Variants of a minibinder against a bacterial sugar epimerase

The target is the putative N-acetylmannosamine-6-phosphate 2-epimerase of Haemophilus influenzae: MSKLSYQEVLSQIQYGLISSCQPVDDGPMDKPEIVSAMAQASVMGGRSGLRIEGVDNLKATRPFVNVPIIGIVKRDLPDSPVRITPFLQDIEDLANAGADIIAVDGTSRPRPVDIESAVKKIHEMGCLAMADCSNLEEGLYCKALGFDIVGSTMSGYTGGAVPEEPDYQLVKDLKSAGCFVMAEGRYNTPELAKVAIEIGADCVTVGSALTRLEHIVSWFANSVKSAR

Our starting design is a 75-residue minibinder: VEYEEYRNSEADRQERVKFIKELARRILEKRAGELSPEFLRELLKFQAAGLLEEEAPMSNEEFERLVRTFKKVFQ

Predicted complex (target, then binder):
Amino acid sequence: MSKLSYQEVLSQIQYGLISSCQPVDDGPMDKPEIVSAMAQASVMGGRSGLRIEGVDNLKATRPFVNVPIIGIVKRDLPDSPVRITPFLQDIEDLANAGADIIAVDGTSRPRPVDIESAVKKIHEMGCLAMADCSNLEEGLYCKALGFDIVGSTMSGYTGGAVPEEPDYQLVKDLKSAGCFVMAEGRYNTPELAKVAIEIGADCVTVGSALTRLEHIVSWFANSVKSAR
Amino acid sequence: VEYEEYRNSEADRQERVKFIKELARRILEKRAGELSPEFLRELLKFQAAGLLEEEAPMSNEEFERLVRTFKKVFQ
């Protein structure tokens, strides 16, 4: 597949839906060929782009799709709460596998590789850089470092109870500040995804509601059970 | 213009300067009491020099110093 230019990448994702194709870990769908099928199905449904976790999953997907792909590698680290693309080698591997955009944890939490080094490496590899942030100050800092896209991804996921609603205010604040904003996190219905765009996001990412069948089935099953 | 050319351009630097100034102004206005004395003092030096104003020019050395000031917080 041919690599998209930076301008093509941004124009293709703007005002669109990103499908995050990340099945439940160790579940029956957690296989590269199945992730690739999810991604291809997402494209058939009219998605503007994809978010793929893992180098093998990205390699399995890239040959079959032409849309922009956001690549990440998730790791559980003993000395850091940061999980999203924590190492420079992960960045290199994602770029070589065909990512157009590489997302990293952009939060102010301790990490093995500083965020400035990450953004420089992403750009050296010819990719756009996305910061998965939890608040406005993180977004401003990442923009100052040269990140191209700022996501609301980590809002509600840096400790404590996970909120039920998306963080609409963070999206509004990031957009007001002049960021290219990816709304992500708890946009679990078509109407909520539409609201993300209406309140100013440049694009919206949906994951569990599109690709985690086990979670979708449990939502229906719980609702059915509660009717008694 | 090609994105790689933009990334090394003065326009790219000016956009990045805009964001670090906004960050510094917001932290000073809304969260000054949460800052260490050393961090607050460093930000106040920039403010006193007029460097945080939207239209004020900022040299590359000044920009890099301000970014390093925040690095200790954001890692």

The site centres on the target's helical residues Leu136 to Leu145, together with His123 and Asp148. Residues numbered above 100 are always the target's, and lower ones are the binder's unless I say otherwise. The binder's first helix meets His123 and Asp148, its second lies along Leu140 and Ala144, and its fourth covers Tyr141. All structures and outcomes here are computer predictions, untested by experiment. Each mutant is compared with the best design so far, the parent sequence.

We begin with Glu2Gln/Arg7Gln, which leaves computed binding about level. Position 2 has no stable contact either way. In the first helix, Gln7 still rests on His123, trading arginine's hydrogen bond to that residue's backbone for bonds to the His123 and Asp148 side chains.

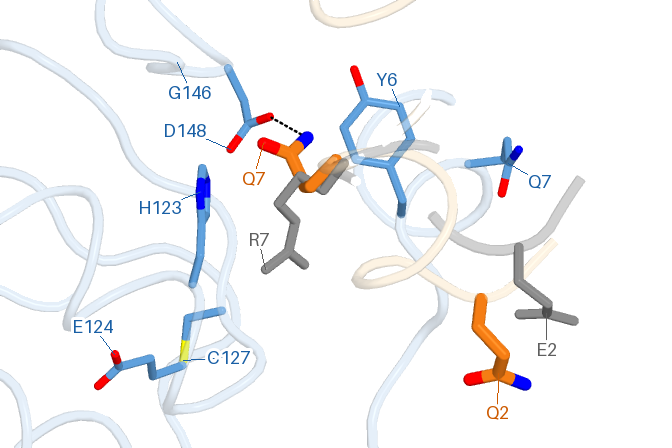
Arg7Gln and Glu2Gln, old side chains gray and new ones orange, with target residues including His123 and Asp148 in blue. Only one of the repeated predictions is pictured each time, with dashes for its possible hydrogen bonds; the description keeps to bonds found in a majority of the models.

Arg26Tyr/Phe70Val also performs much like the parent sequence in silico. Tyr26, in the second helix, keeps Leu136 and adds Glu137, while the smaller Val70 in the fourth hardly reaches Tyr141. A gain and a loss may be cancelling.

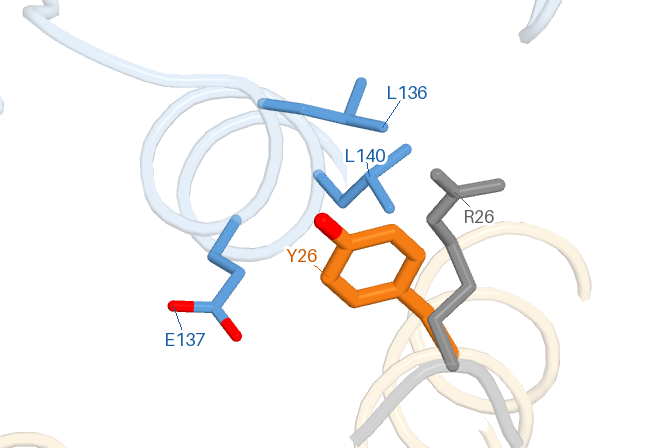
Arg26Tyr beside target Leu136, Glu137 and Leu140.

With Tyr6Arg, the modelled interaction is essentially unchanged. The tyrosine had no regular partner, whereas arginine touches the target's own Tyr6 and forms a salt bridge with Asp148. Arg7 meanwhile slips off His123, perhaps offsetting this.

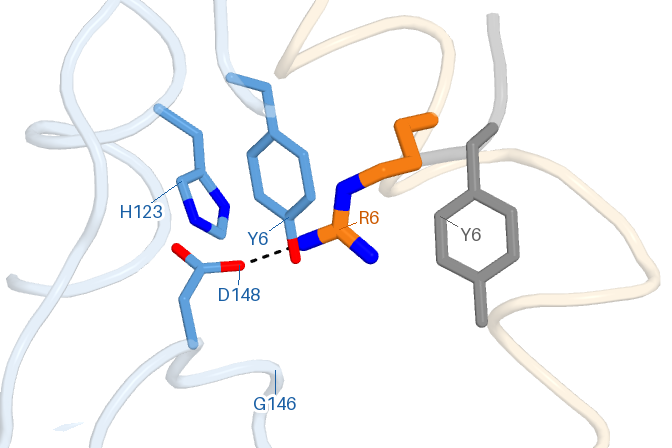
Tyr6Arg with target Tyr6, His123 and Asp148.

Gln75Arg makes little difference to computed binding. Either terminal residue only grazes the target around Arg111 and Asp114, so the added charge probably has little to work with. The starting design remains our parent sequence.

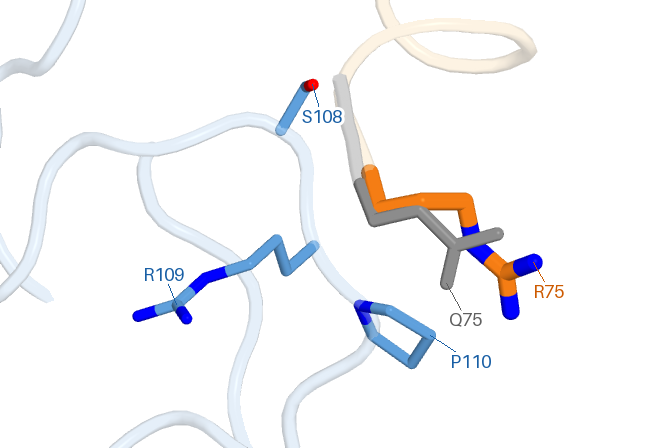
Gln75Arg near target Ser108, Arg109 and Pro110.

Glu2Thr/Lys18Arg is a slightly better predicted binder, and we carry both mutations forward. Position 2 still finds no lasting partner. In the second helix, Arg18 hydrogen-bonds to the backbone of Ala177, where lysine held nothing. That bond is a plausible cause, though neither mutation is tested alone.

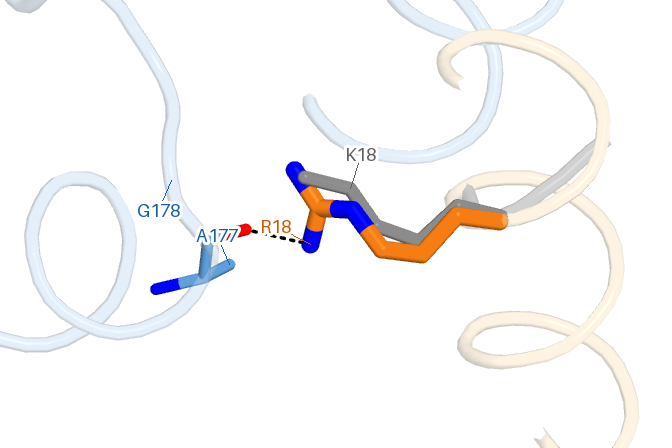
Lys18Arg beside target Ala177 and Gly178.

With Tyr3Arg, computed binding goes up, giving a new parent sequence. This first-helix tyrosine lay against target Tyr6 and His123 and hydrogen-bonded to His123 and Asp148. Arginine keeps those partners, reaches Leu128, bonds to the Gly146 backbone and makes a salt bridge with Asp148. A long, positive hydrogen-bond donor seems well suited to a spot offering both a carboxylate and a backbone carbonyl.

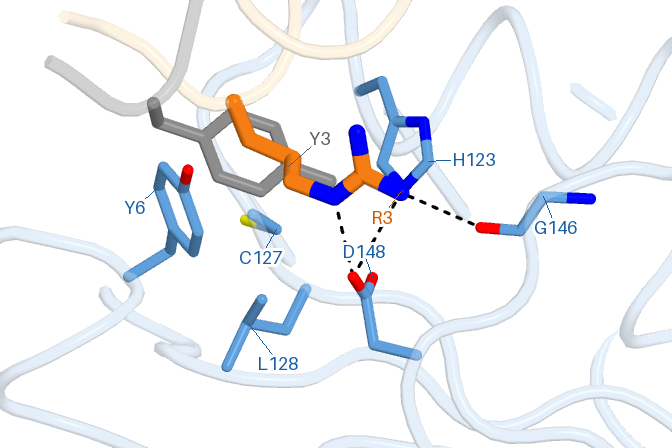
Tyr3Arg among target His123, Leu128, Gly146 and Asp148.

Arg3Tyr/Arg16Met underperforms in silico. Position 3 gives up its salt bridge and its bond to Gly146, although Arg7 picks up both. In the second helix, Met16 covers Ala144, Leu145 and Gly146 as arginine did. The reversal at position 3 probably contributes, and methionine's share is unknown.

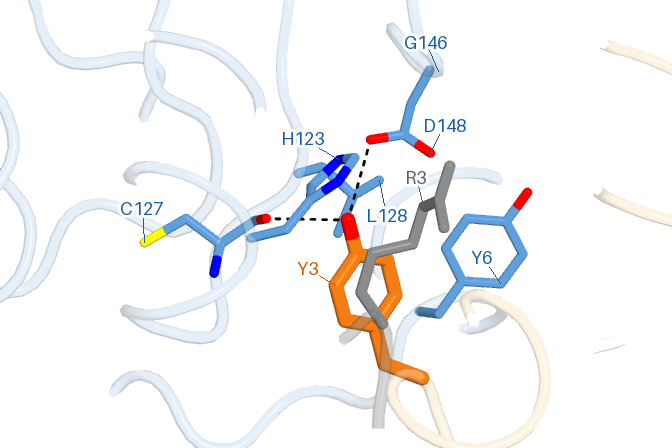
Arg3Tyr with target His123, Cys127 and Asp148.

Glu64Gln/Phe74Met, both in the fourth helix, makes the modelled interaction weaker. Gln64 removes a negative charge near Glu116, which might be expected to help, but gains no partner. Met74 keeps Glu138 and Tyr141 while losing the ring's contacts with Ser108 and Glu137, and Arg26 loses its salt bridge to Glu137. Either mutation could be responsible.

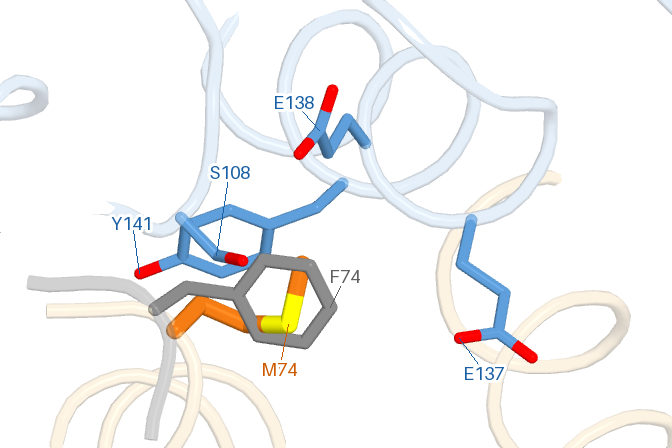
Phe74Met against target Ser108, Glu137, Glu138 and Tyr141.

Arg3Phe is a poorer predicted binder. The ring still leans on target Tyr6 and His123 but cannot supply arginine's hydrogen bonds or salt bridge. Taken with tyrosine, this suggests that the spot rewards charge and hydrogen bonding beyond simple bulk.

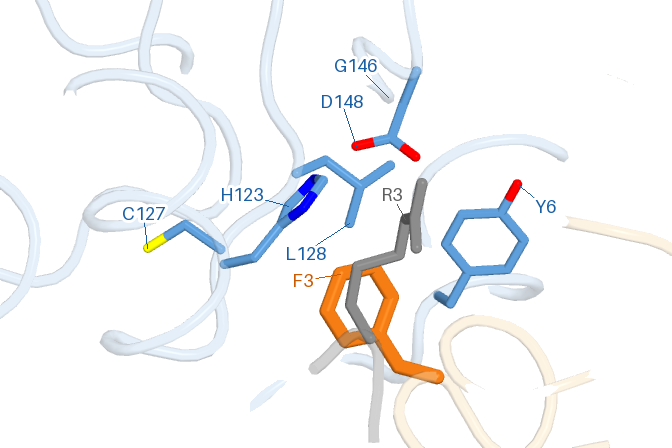
Arg3Phe near target Tyr6, His123 and Asp148.

Glu22Ile/Phe74Met outperforms the parent sequence in silico and replaces it. Position 22, in the second helix, sits on Leu140 before and after, but isoleucine offers that leucine a nonpolar partner. Met74 now touches Glu137 as well as Glu138 and Tyr141. Since Met74 also appeared in a losing mutant, Ile22 is the likelier source of the gain, though that remains an inference.

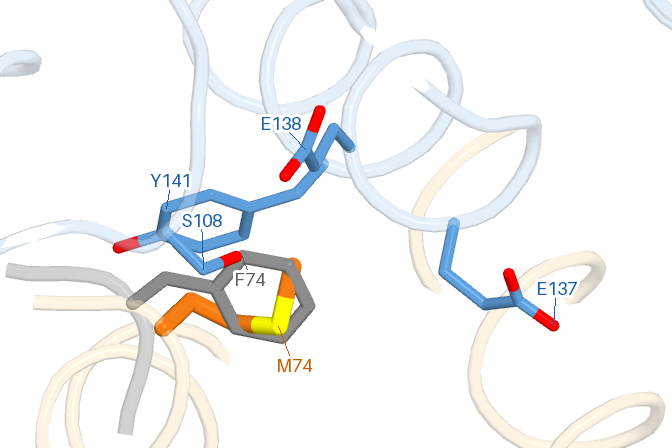
Phe74Met with target Glu137, Glu138 and Tyr141.

Ile27Arg sends computed binding far down. Both side chains merely brush Glu137 from the second helix. The neighbouring Arg26 stops resting against that glutamate, but the contacts do not explain so large a drop.

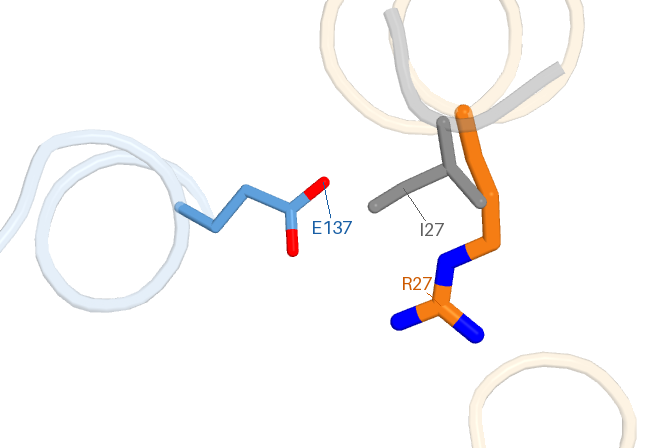
Ile27Arg near target Glu137.

For Val1Tyr/Ile22Leu, the modelled interaction gets weaker. Leu22 keeps Leu140 and adds Ala177. Where valine only skimmed target Tyr6, Tyr1 uses its backbone to hydrogen-bond with target Tyr6 and Gln7. Arg3, however, leaves His123 and Gly146 and approaches the target's like-charged Lys3, which may cost more than the new contacts bring.

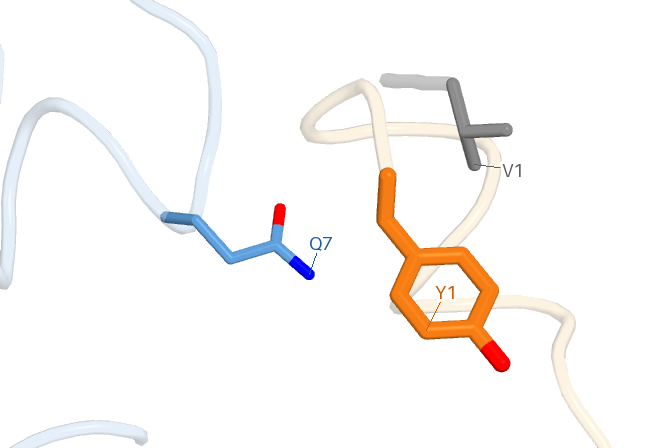
Val1Tyr beside target Gln7, with the old binder laid onto the new pose.

Arg3Tyr/Phe19Ala gives a poorer predicted binder. Tyr3 again lacks the salt bridge to Asp148. In the second helix, Phe19 spanned Leu140, Lys143, Ala144, Gly178 and Cys179, while alanine reaches only Leu140 and Lys143. Both losses could matter.

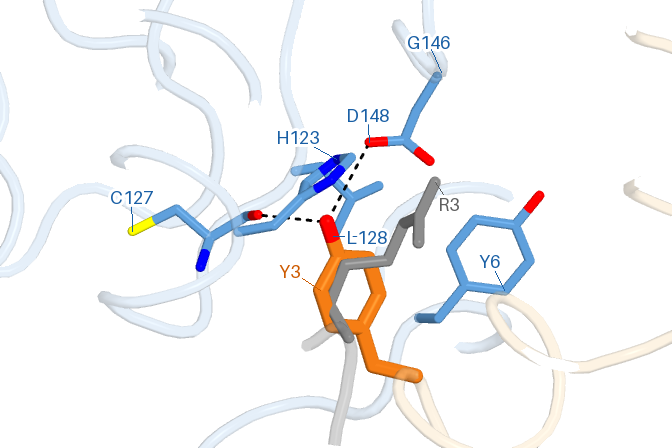
Arg3Tyr among target Tyr6, His123, Leu128 and Asp148.

With Met74Tyr/Gln75Trp, computed binding holds roughly steady, and the parent sequence stays. Tyr74 abandons methionine's contacts, but Trp75 takes over Glu138 and Tyr141 and bonds to the Thr107 backbone, where glutamine scarcely met the target. One residue apparently stands in for its neighbour.

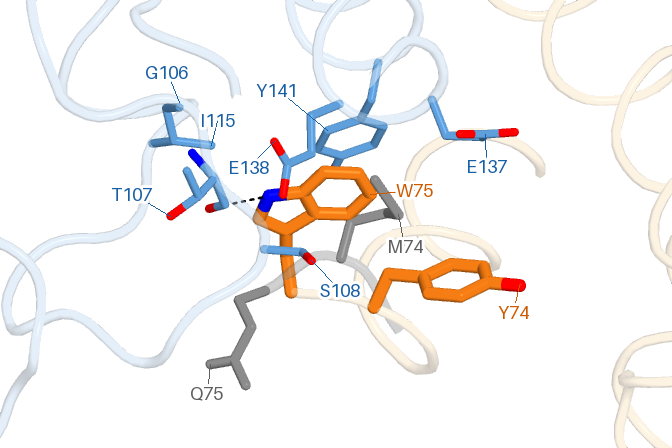
Met74Tyr and Gln75Trp with target Thr107, Ser108, Glu138 and Tyr141.

Arg16Leu underperforms by a wide margin in silico. The shorter, branched leucine keeps Ala144 and Gly146 but loses Leu145, and Arg3 shifts from His123 and Gly146 toward target Lys3. A long side chain here may help seat the first helix, which would fit methionine's preserving arginine's contacts.

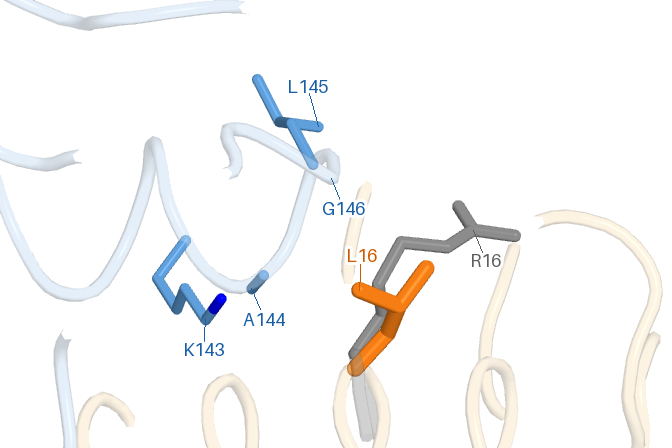
Arg16Leu over target Ala144, Leu145 and Gly146.

Tyr6Phe leaves the modelled interaction about as strong as before and is not kept. Either ring lies against the target's Tyr6, so the hydroxyl appears dispensable.

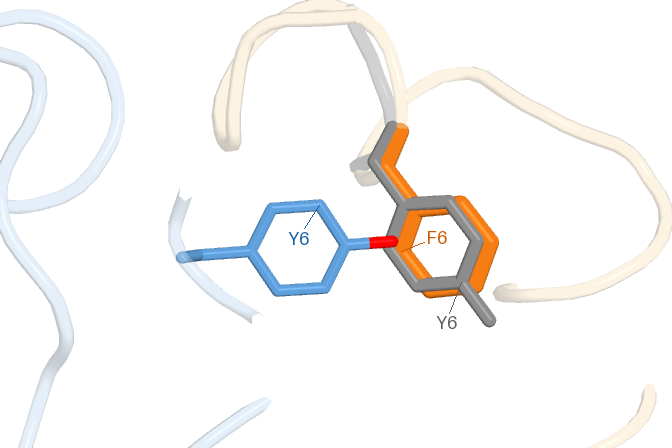
The binder's Tyr6Phe beside the target's Tyr6.

With Phe19Ala alone, computed binding goes down. Alanine loses Ala144, Gly178 and Cys179, and Arg3 again lets go of His123. The large ring seems to fill the space between the target's helix and loop, and may steady the whole pose.

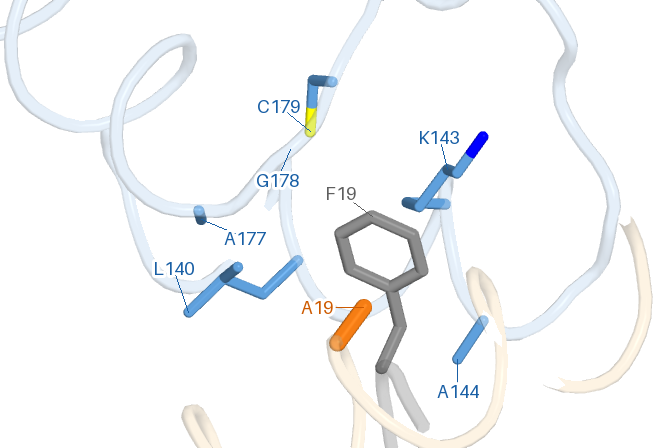
Phe19Ala with target Leu140, Lys143, Ala144, Gly178 and Cys179.

The best design overall carries Glu2Thr/Tyr3Arg/Lys18Arg/Glu22Ile/Phe74Met. It is a far better predicted binder than the start, and its interface is modelled with confidence.

Here is its sequence: VTREEYRNSEADRQERVRFIKILARRILEKRAGELSPEFLRELLKFQAAGLLEEEAPMSNEEFERLVRTFKKVMQ

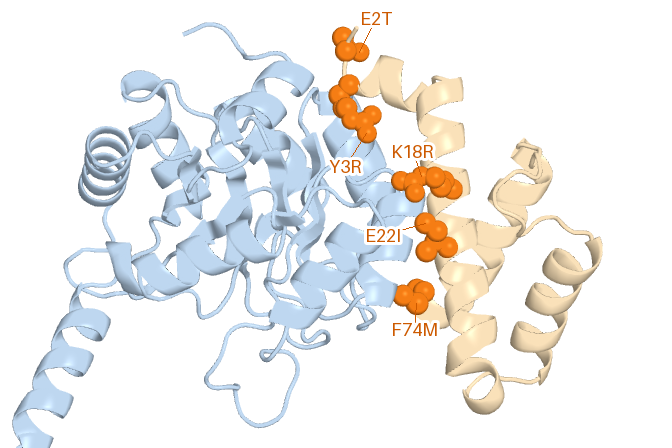
The whole final complex, target pale blue and binder pale orange, with side chains that differ from the start as orange spheres.

So what does this target want? The predictions favor arginine at binder position 3, engaging Asp148, His123 and Gly146, the long arginine at 16 over Ala144 to Gly146, and a large ring at 19. They also appear to favor nonpolar cover for Leu140 and Tyr141, supplied here by Ile22, Leu23, Phe70 and Met74, although no single mutation isolates those roles. Positions 2, 6, 7 and 75 tolerate the replacements tried. The predictions argue against aromatic residues at 3, leucine at 16, alanine at 19 and arginine at 27, and they suggest avoiding changes that draw Arg3 away from His123.